# Fitting an antibody Fv to a Triticeae DUF4283 protein

The binder covers a surface where a short acidic stretch runs through a hydrophobic loop onto neighbouring strands. This surface belongs to a DUF4283 domain-containing protein from Triticeae, and the binder is an antibody Fv.

Target sequence: MGAKGVLNIAWVNVSNIPLDKIHDRNIAYVGSLVGVTLDIDKATVNRPESVRIKLGCRDAEDIPIKAEGVLGGHFDNFFYSVDKTIVKNPPKEGITVS

Starting design: VH: QVQLQESGPGLVKPSETLSLTCTVSGFSVSGNIWHWVRQAPGKGLEWLGVIDRSLKTTYNTPFTSRLTISVDTSKNQFSLKLSSVTAADTAVYYCARQQNNGLAHWGQGTLVTVSS VL: EIVLTQSPDFQSVTPKEKVTITCRASQSILKVLHWYQQKPDQSPKLLIKHATQLISGIPSRFSGSGSGTDFTLTINSLEAEDAATYYCQQLFSDPSTFGQGTKLEIK

Structure prediction before any mutation:
């Protein structure tokens, strides 16, 4: 990354976040389990199945299908579906989440 | 491109250990998620197990006492050992790489026959 | 263990017609379901990821739908080359499982 590598950007649908815990800080944390959370698609935060996030990664095809994390003191699996990939320069500034 | 090639003996005697190797080219075996899947002649696909990026293994329930999946980074390979085989273990064995799009890369498969 | 039940087990279909194959999970797997095509003496080939997303290079006549427990693979205008056995797979929980397969033949 710091050696002028190309940062891939992927839009990723994240599912299995408990409905009462779907807010920016938790969404960003769940994205951070598998990459760098760059943005949260606010239009999707009220969807029943998933929240769409913009994720920085080395290779979008290697983003795990699931990752274990902790929300509210409970272990759970979160699921990641790569929607669309964009190869771009590093973002100007990351998303401030919290 | 990632290429996977299964290798090992095509014939194994009952009660012995079936041992297969998947040779990986175009990609490092390290940092990836690797599966074994088999298919008995004329039957469907049966998931055997997986080894994840941290080398944690998970096996399908009927195989937990007989199956070992491991990685050899020096040879860029991962392997399967299935002990105490019977005729029911006769199958084509596939190795596969998991990506976010599922099992996207498969070997060509190797037939292993368990026979006296 | 999550059981995936496909329907039908076998179907003989006229070219150019629409084919629908279903996969039913014994419990919710969200959309963590993948579809594979396998031709005789070949390795499985991934067609559709995450229930609905077509893999690059797969013809657009293939599509997938569903979430939770009920999933469908559709081939909108069947071609002769689509004669194969089709499998669904869940990667939602361990152990991963496949459906029993659906064999398609072309009349």
């Amino acid at each position: 990354m710091g050696a002028k590598g190309v940062l891939n950007i992927a839009w990723v649908n994240v599912s299995n976040i408990p409905l009462d815990k779907i807010h920016d800080r938790n969404i960003a944390y769940v994205g951070s389990l598998v990459g760098v959370t760059l943005d949260i698609d606010k239009a999707t935060v009220n969807r029943p199945e998933s929240v769409r996030i913009k994720l920085g990664c080395r290779d979008a095809e290697d983003i795990p299908i699931k990752a274990e994390g902790v929300l509210g003191g409970h272990f759970d699996n979160f699921f990641y579906s790569v929607d669309k990939t964009i190869v771009k320069n590093p973002p100007k500034e990351g998303i401030t989440v919290s | 491109q990632v290429q996977l090639q299964e290798s090992g003996p095509g014939l194994v005697k009952p009660s012995e250990t079936l041992s297969l190797t998947c040779t990986v080219s175009g990609f490092s075996v390290s940092g990836n998620i690797w599966h074994w899947v088999r298919q008995a002649p004329g039957k469907g696909l049966e998931w055997l197990g997986v080894i994840d990026r941290s080398l944690k293994t998970t096996y399908n329930t009927p195989f937990t006492s007989r199956l070992t999946i491991s990685v050899d980074t020096s040879k860029n390979q991962f392997s399967l050992k299935l002990s105490s085989v019977t005729a029911a273990d006769t199958a084509v064995y596939y190795c596969a790489r998991q990506q976010n799009n599922g099992l996207a890369h498969w070997g060509q498969g190797t037939l292993v026959t368990v026979s006296s | 263990e999550i059981v995936l039940t496909q329907s039908p087990d076998f179907q003989s279909v006229t070219p150019k017609e629409k084919v629908t194959i279903t996969c039913r999970a014994s419990q919710s797997i969200l959309k963590v379901l993948h579809w594979y095509q396998q031709k005789p003496d070949q390795s499985p080939k991934l067609l559709i990821k995450h229930a609905t997303q077509l893999i690059s290079g797969i013809p657009s006549r293939f599509s997938g739908s569903g979430s939770g427990t009920d999933f469908t693979l559709t081939i909108n205008s069947l071609e002769a080359e689509d004669a194969a056995t089709y499998y669904c797979q869940q990667l939602f929980s361990d152990p991963s499982t496949f459906g029993q397969g659906t064999k398609l033949e072309i009349k």

All structures and binding effects here are computed, not measured. Numbering is sequential along each chain. Binder residues carry VH or VL, and residues without a chain label are the target's. Each step modifies the incumbent, the best design so far.

## Step 1

Problem: Does the VL V32->N variant bind more tightly than the starting design?

Solution: No, it is predicted to bind far less tightly. VL V32 rests against target F79, and the variant cannot be placed reliably on the target. A polar amide probably suits that aromatic ring less well than valine does. The start remains the incumbent.

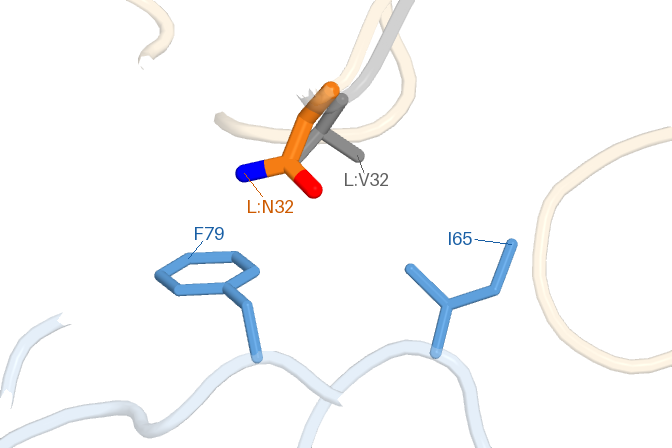
VL V32->N is overlaid on the earlier pose, with the old side chain gray, the new one orange and target I65 and F79 blue. In every panel, a dashed line is a polar contact in that particular model; the text counts only contacts that most of the models share.

## Step 2

Problem: Would you expect VH R97->A, VH Q99->K and VL V32->L to destabilise the complex?

Solution: Yes, it is likely much destabilised, so none is kept. In the incumbent, VH R97 forms a salt bridge with D62, VH Q99 hydrogen-bonds to E61 and D62, and VL V32 meets F79. Losing the bridge may matter, but without a dependable model of the variant, the cause stays open.

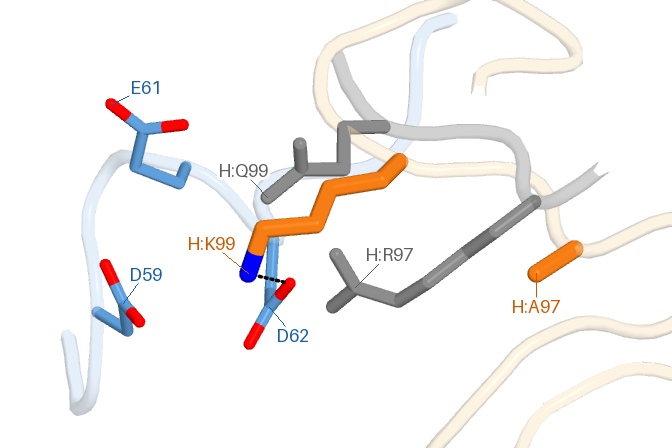
VH Q99->K and VH R97->A appear with target D59, E61 and D62.

## Step 3

Problem: Is the VH N32->R variant predicted to be the better binder?

Solution: Yes, it is predicted better and becomes the incumbent. In CDR-H1, VH N32 only grazes D62, whereas arginine forms a salt bridge with it. The added reach and positive charge appear to outweigh the loss of the hydrogen bond from VH Q99 to D62.

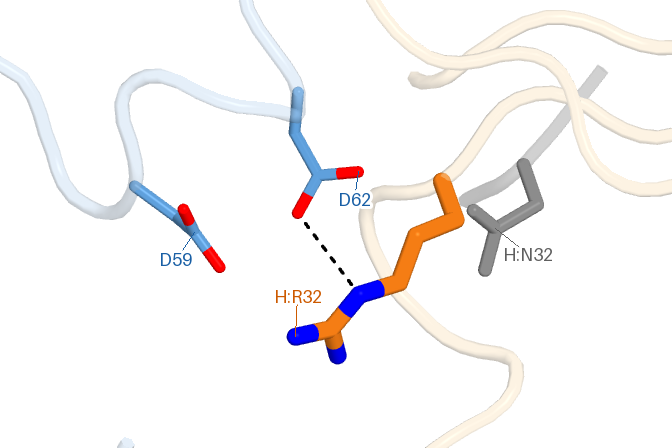
VH N32->R appears with target D59 and D62.

## Step 4

Problem: With VH I33->M, VH N100->K and VL F92->I, does the Fv bind less or more avidly?

Solution: Far less avidly, by prediction, and the incumbent stays. VH I33 lies against P64, VL F92 against F79, and VH N100 hydrogen-bonds to the backbone of E61, I63, Y80 and V82. Lysine probably cannot reproduce that network, although the variant's placement is uncertain and any of the replacements could contribute.

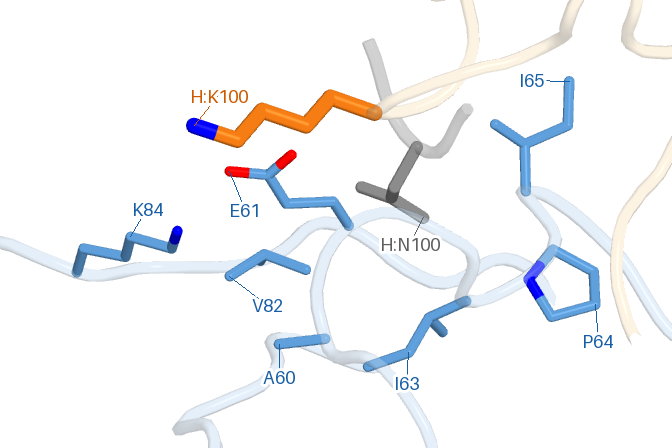
VH N100->K is shown among target residues including E61, I63, P64 and V82.

## Step 5

Problem: Do VH I33->Y, VL F92->L and VL D94->Q make binding tighter?

Solution: No, computed binding is far weaker, and all are dropped. The original residues contact P64, F79 and K66, while the variant has no trustworthy pose. Neutral glutamine cannot keep the salt bridge from VL D94 to K66, which is one plausible cost.

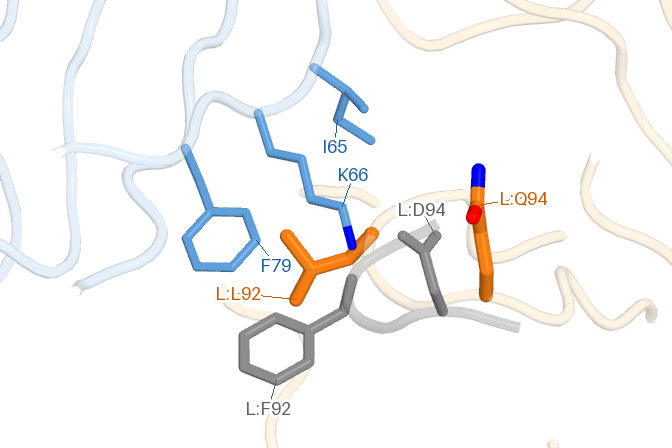
VL F92->L and VL D94->Q appear with target I65, K66 and F79.

## Step 6

Problem: Would you expect VH R53->Y, VL Q53->D and VL D94->S to make the complex less stable?

Solution: Yes, likely far less stable, so the incumbent holds. VH R53 bonds to the D62 backbone and leans on P64, VL Q53 hydrogen-bonds to S81, and VL D94 pairs with K66. Every replacement alters a charge, and no reliable structure emerges to suggest which matters most.

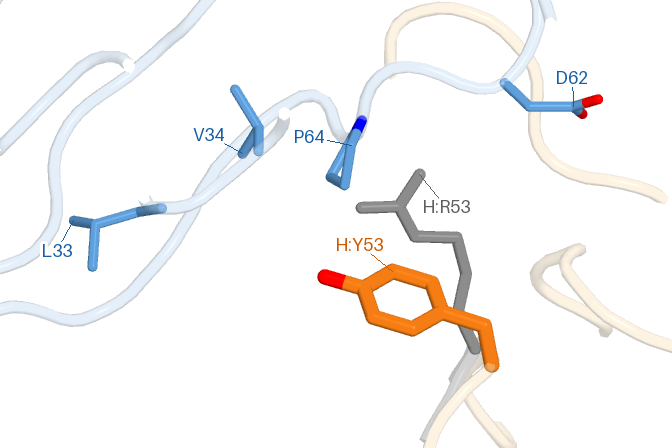
VH R53->Y is overlaid on the earlier pose with target L33, V34, D62 and P64.

## Step 7

Problem: Is the variant with VH R32->S, VH R97->Q and VL D94->M predicted to bind better?

Solution: No, it is predicted far worse and is set aside. Both arginines form salt bridges with D62, and the aspartate forms one with K66. The new contacts are uncertain, but neutralising all these side chains presumably removes much of the charge complementarity.

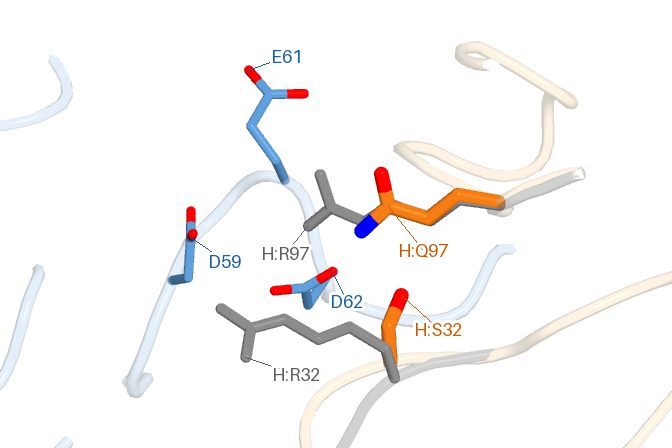
VH R32->S and VH R97->Q are overlaid on the earlier pose with target D59, E61 and D62.

## Step 8

Problem: Can you tell whether VH N100->S, VL V32->Q and VL F92->H give less or more avid binding?

Solution: Much less avid binding is expected, so none carries forward. The variant settles into no convincing pose. Serine may be too short for the backbone bonds of VH N100, while both VL replacements bring more polar groups to F79. These effects cannot be separated here.

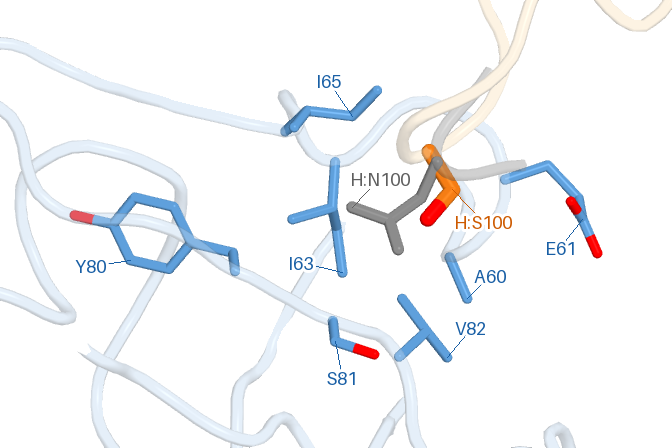
VH N100->S is overlaid on the earlier pose with target residues including E61, I63, Y80 and V82.

## Step 9

Problem: Does the variant with VH R32->Y, VH G102->Q and VL F92->I bind more tightly than the incumbent?

Solution: No, far less tightly in the prediction, and it is discarded. It gives up an arginine paired with D62, adds a side chain where glycine skims I65, and removes an aromatic partner of F79. Each could hurt, but its pose is too uncertain to say more.

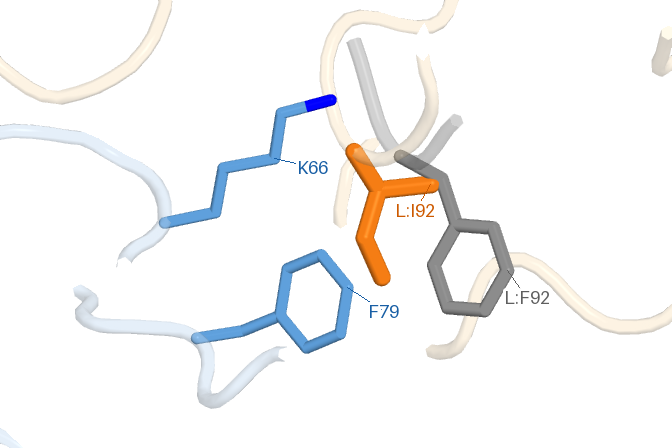
VL F92->I is overlaid on the earlier pose with target K66 and F79.

## Step 10

Problem: Would you expect VH Q99->G to destabilise the complex?

Solution: No, it is likely greatly stabilised, and this variant becomes the incumbent. In CDR-H3, VH Q99 lies against E61 and hydrogen-bonds to it, while glycine merely brushes E61, I63 and I65. VH R97 gains a salt bridge with E61, though VL Q53 loses its bond to S81. Removing the long side chain may give the arginine room to reach both acids.

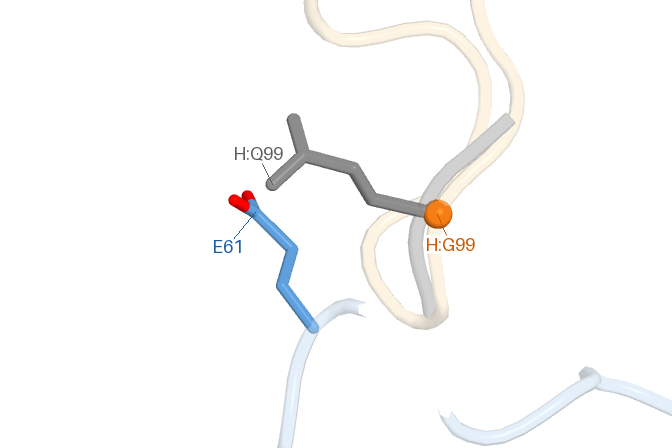
VH Q99->G appears with target E61.

## Step 11

Problem: Are VH R32->H, VH R53->N and VH N100->F predicted to make a better binder?

Solution: No, the predicted binder is far worse, and the incumbent stays. VH H32 offers D62 a hydrogen bond in place of a salt bridge, and VH N53 loses touch with P64. VH F100 sits against A60, E61 and V82 and keeps the main-chain bond to E61, but forfeits the bonds to the backbone of I63, P64, Y80 and V82. Elsewhere, VL Q53 regains S81 and VL H50 leaves I65. The new contacts apparently cannot repay the combined losses.

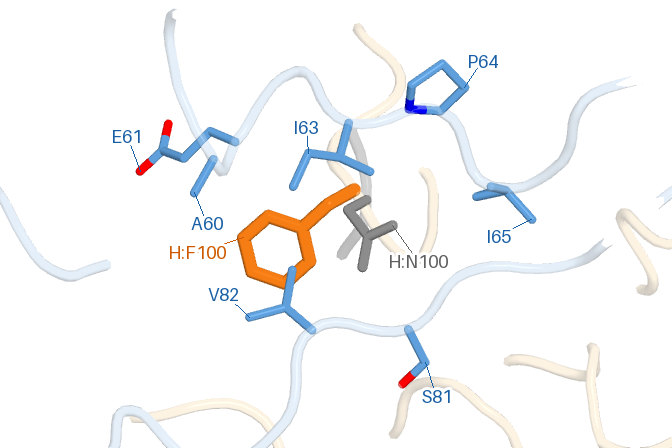
VH N100->F is shown among target residues including A60, E61, I63 and V82.

## Step 12

Problem: Does the VL L30->Y variant bind less or more avidly than the incumbent?

Solution: Less avidly, as modelled, so leucine stays. In CDR-L1, VL L30 touches N16 and F79. Tyrosine keeps both, reaches S15 and hydrogen-bonds to N16, while VH R97 adds packing against E61. These extra contacts do not explain the decline.

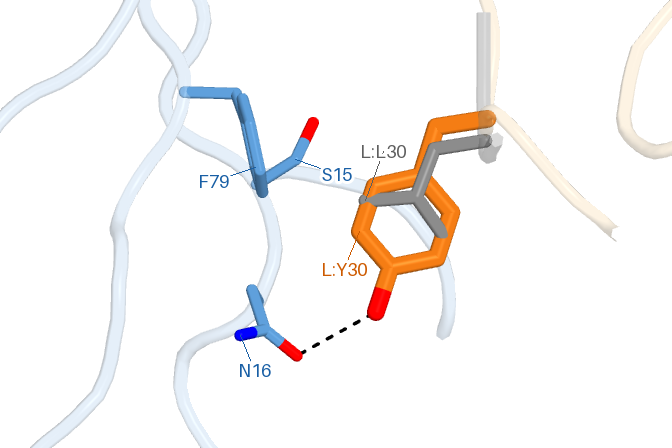
VL L30->Y appears with target S15, N16 and F79.

## Step 13

Problem: Does VH R97->D make the Fv bind more tightly?

Solution: No, it is expected to bind less tightly and is not kept. Arginine bridges to E61 and D62, whereas aspartate puts a negative charge near E61, where repulsion is likely. VH R32 loses packing on D62 but gains a salt bridge with E61, and VH R53 bonds to the D62 backbone, perhaps cushioning the loss.

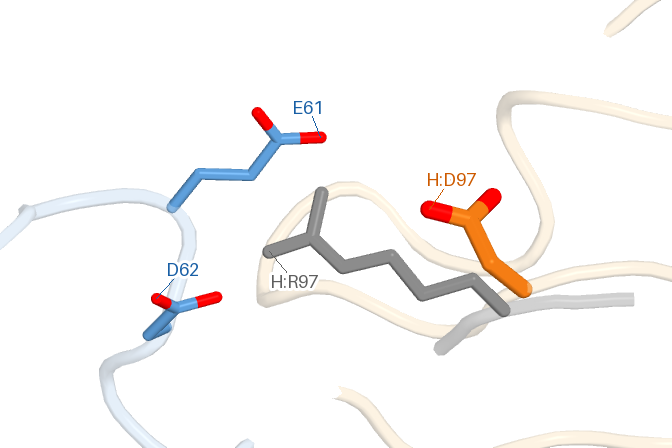
VH R97->D appears with target E61 and D62.

## Step 14

Problem: Would you expect VL H34->F, VL H50->Q and VL F92->Y to destabilise the complex?

Solution: No, stability likely stays about the same, and the incumbent is retained. VL F34 makes firmer contact with I65, while VL Q50 gives up I65 and keeps S81. VL Y92 preserves the F79 contact and the main-chain bond to K66. VH R53 and VL Q53 gain hydrogen bonds to the D62 backbone and S81, respectively, and VH N100 loses its bond to P64. Gains and losses seem to cancel.

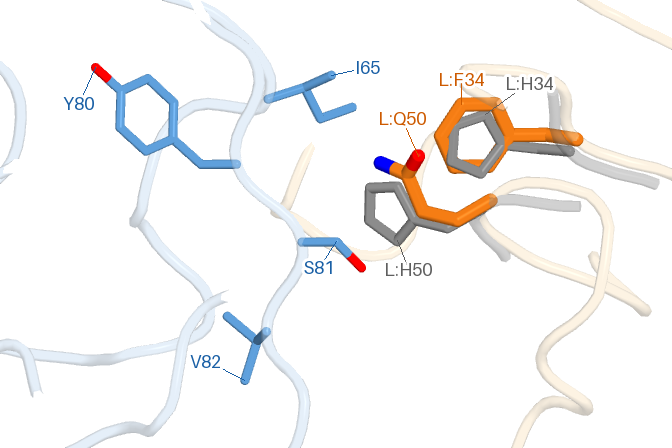
VL H50->Q and VL H34->F appear with target I65, Y80, S81 and V82.

## Step 15

Problem: Is the variant with VH R97->V, VH G99->I and VL L30->I predicted to be the better binder?

Solution: No, it is predicted far worse and is dropped. Valine cannot form the salt bridges to E61 and D62, VH I99 may crowd that stretch, and VL I30 reshapes the side chain facing N16 and F79. With no credible pose, these explanations remain tentative.

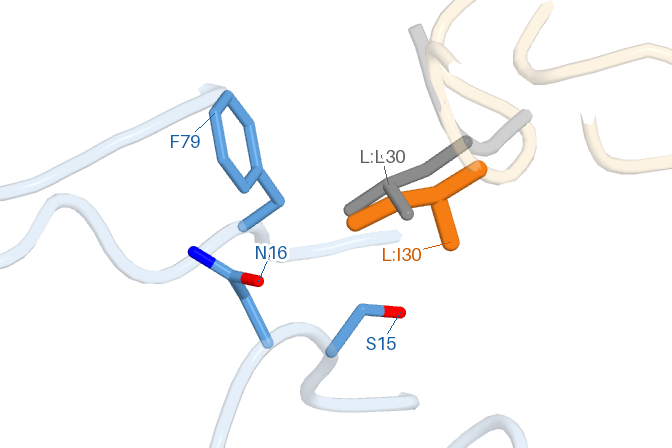
VL L30->I appears with target S15, N16 and F79.

## Step 16

Problem: With VH R97->K, VH G99->T and VL L91->F, does the Fv bind less or more avidly?

Solution: More avidly, by prediction, and all are carried forward. VH K97 keeps the salt bridge with D62 but not E61, VH T99 nestles against E61, and VL F91 meets I65 as leucine does. VH I33 gains contact with P64 and VL Q53 bonds to S81, while VL F92 loses its main-chain bond to K66. Retained charge with fuller packing may explain the gain, but no single replacement can take the credit.

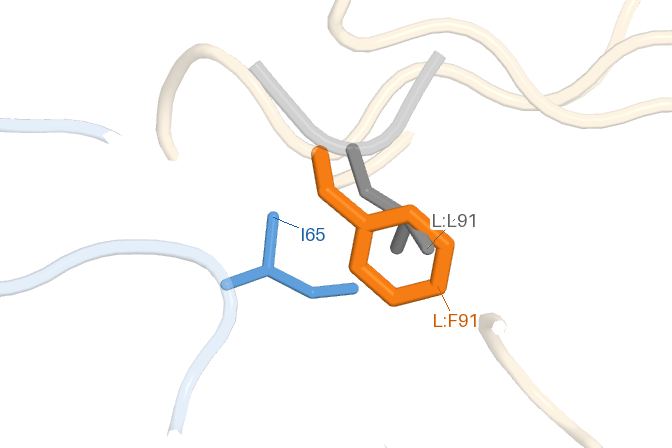
VL L91->F appears with target I65.

## What this target wants

The best design overall comes from step 16 and is predicted to bind far better than the start. Its net changes are VH N32->R, VH R97->K, VH Q99->T (by way of glycine) and VL L91->F.

Final design: VH: QVQLQESGPGLVKPSETLSLTCTVSGFSVSGRIWHWVRQAPGKGLEWLGVIDRSLKTTYNTPFTSRLTISVDTSKNQFSLKLSSVTAADTAVYYCAKQTNNGLAHWGQGTLVTVSS VL: EIVLTQSPDFQSVTPKEKVTITCRASQSILKVLHWYQQKPDQSPKLLIKHATQLISGIPSRFSGSGSGTDFTLTINSLEAEDAATYYCQQFFSDPSTFGQGTKLEIK

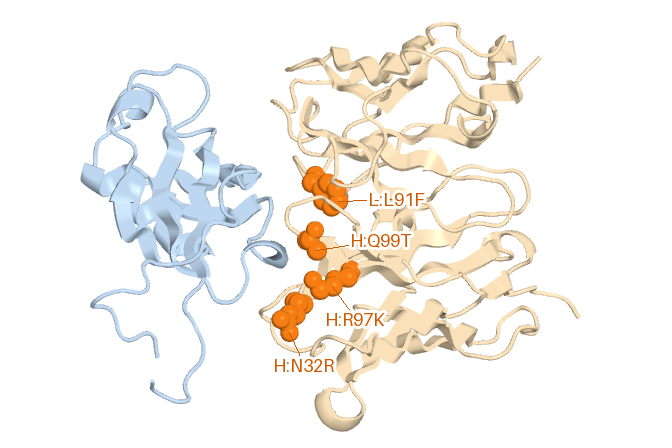
The whole final complex shows the target in pale blue, the binder in pale orange and the side chains that differ from the start as orange spheres.

The predictions favor positive charge facing target E61 and D62, with arginine at VH 32 and arginine or lysine at VH 97. Nearby, they favor a small residue at VH 99: glycine, or threonine in the final combination. Around I65 and F79 they favor hydrophobic side chains, namely leucine at VL 30, valine at VL 32, phenylalanine or leucine at VL 91, and an aromatic ring at VL 92.

They also favor keeping VH N100 for its bonds to the target backbone, VH I33 and VH R53 against P64, and VL D94 opposite K66. The evidence for these, as for VL 91 and VL 92, comes only from combined replacements.

The clearest things to avoid are an acid at VH 97, a polar amide at VL 32 and tyrosine at VL 30, where more contacts still come with weaker predicted binding.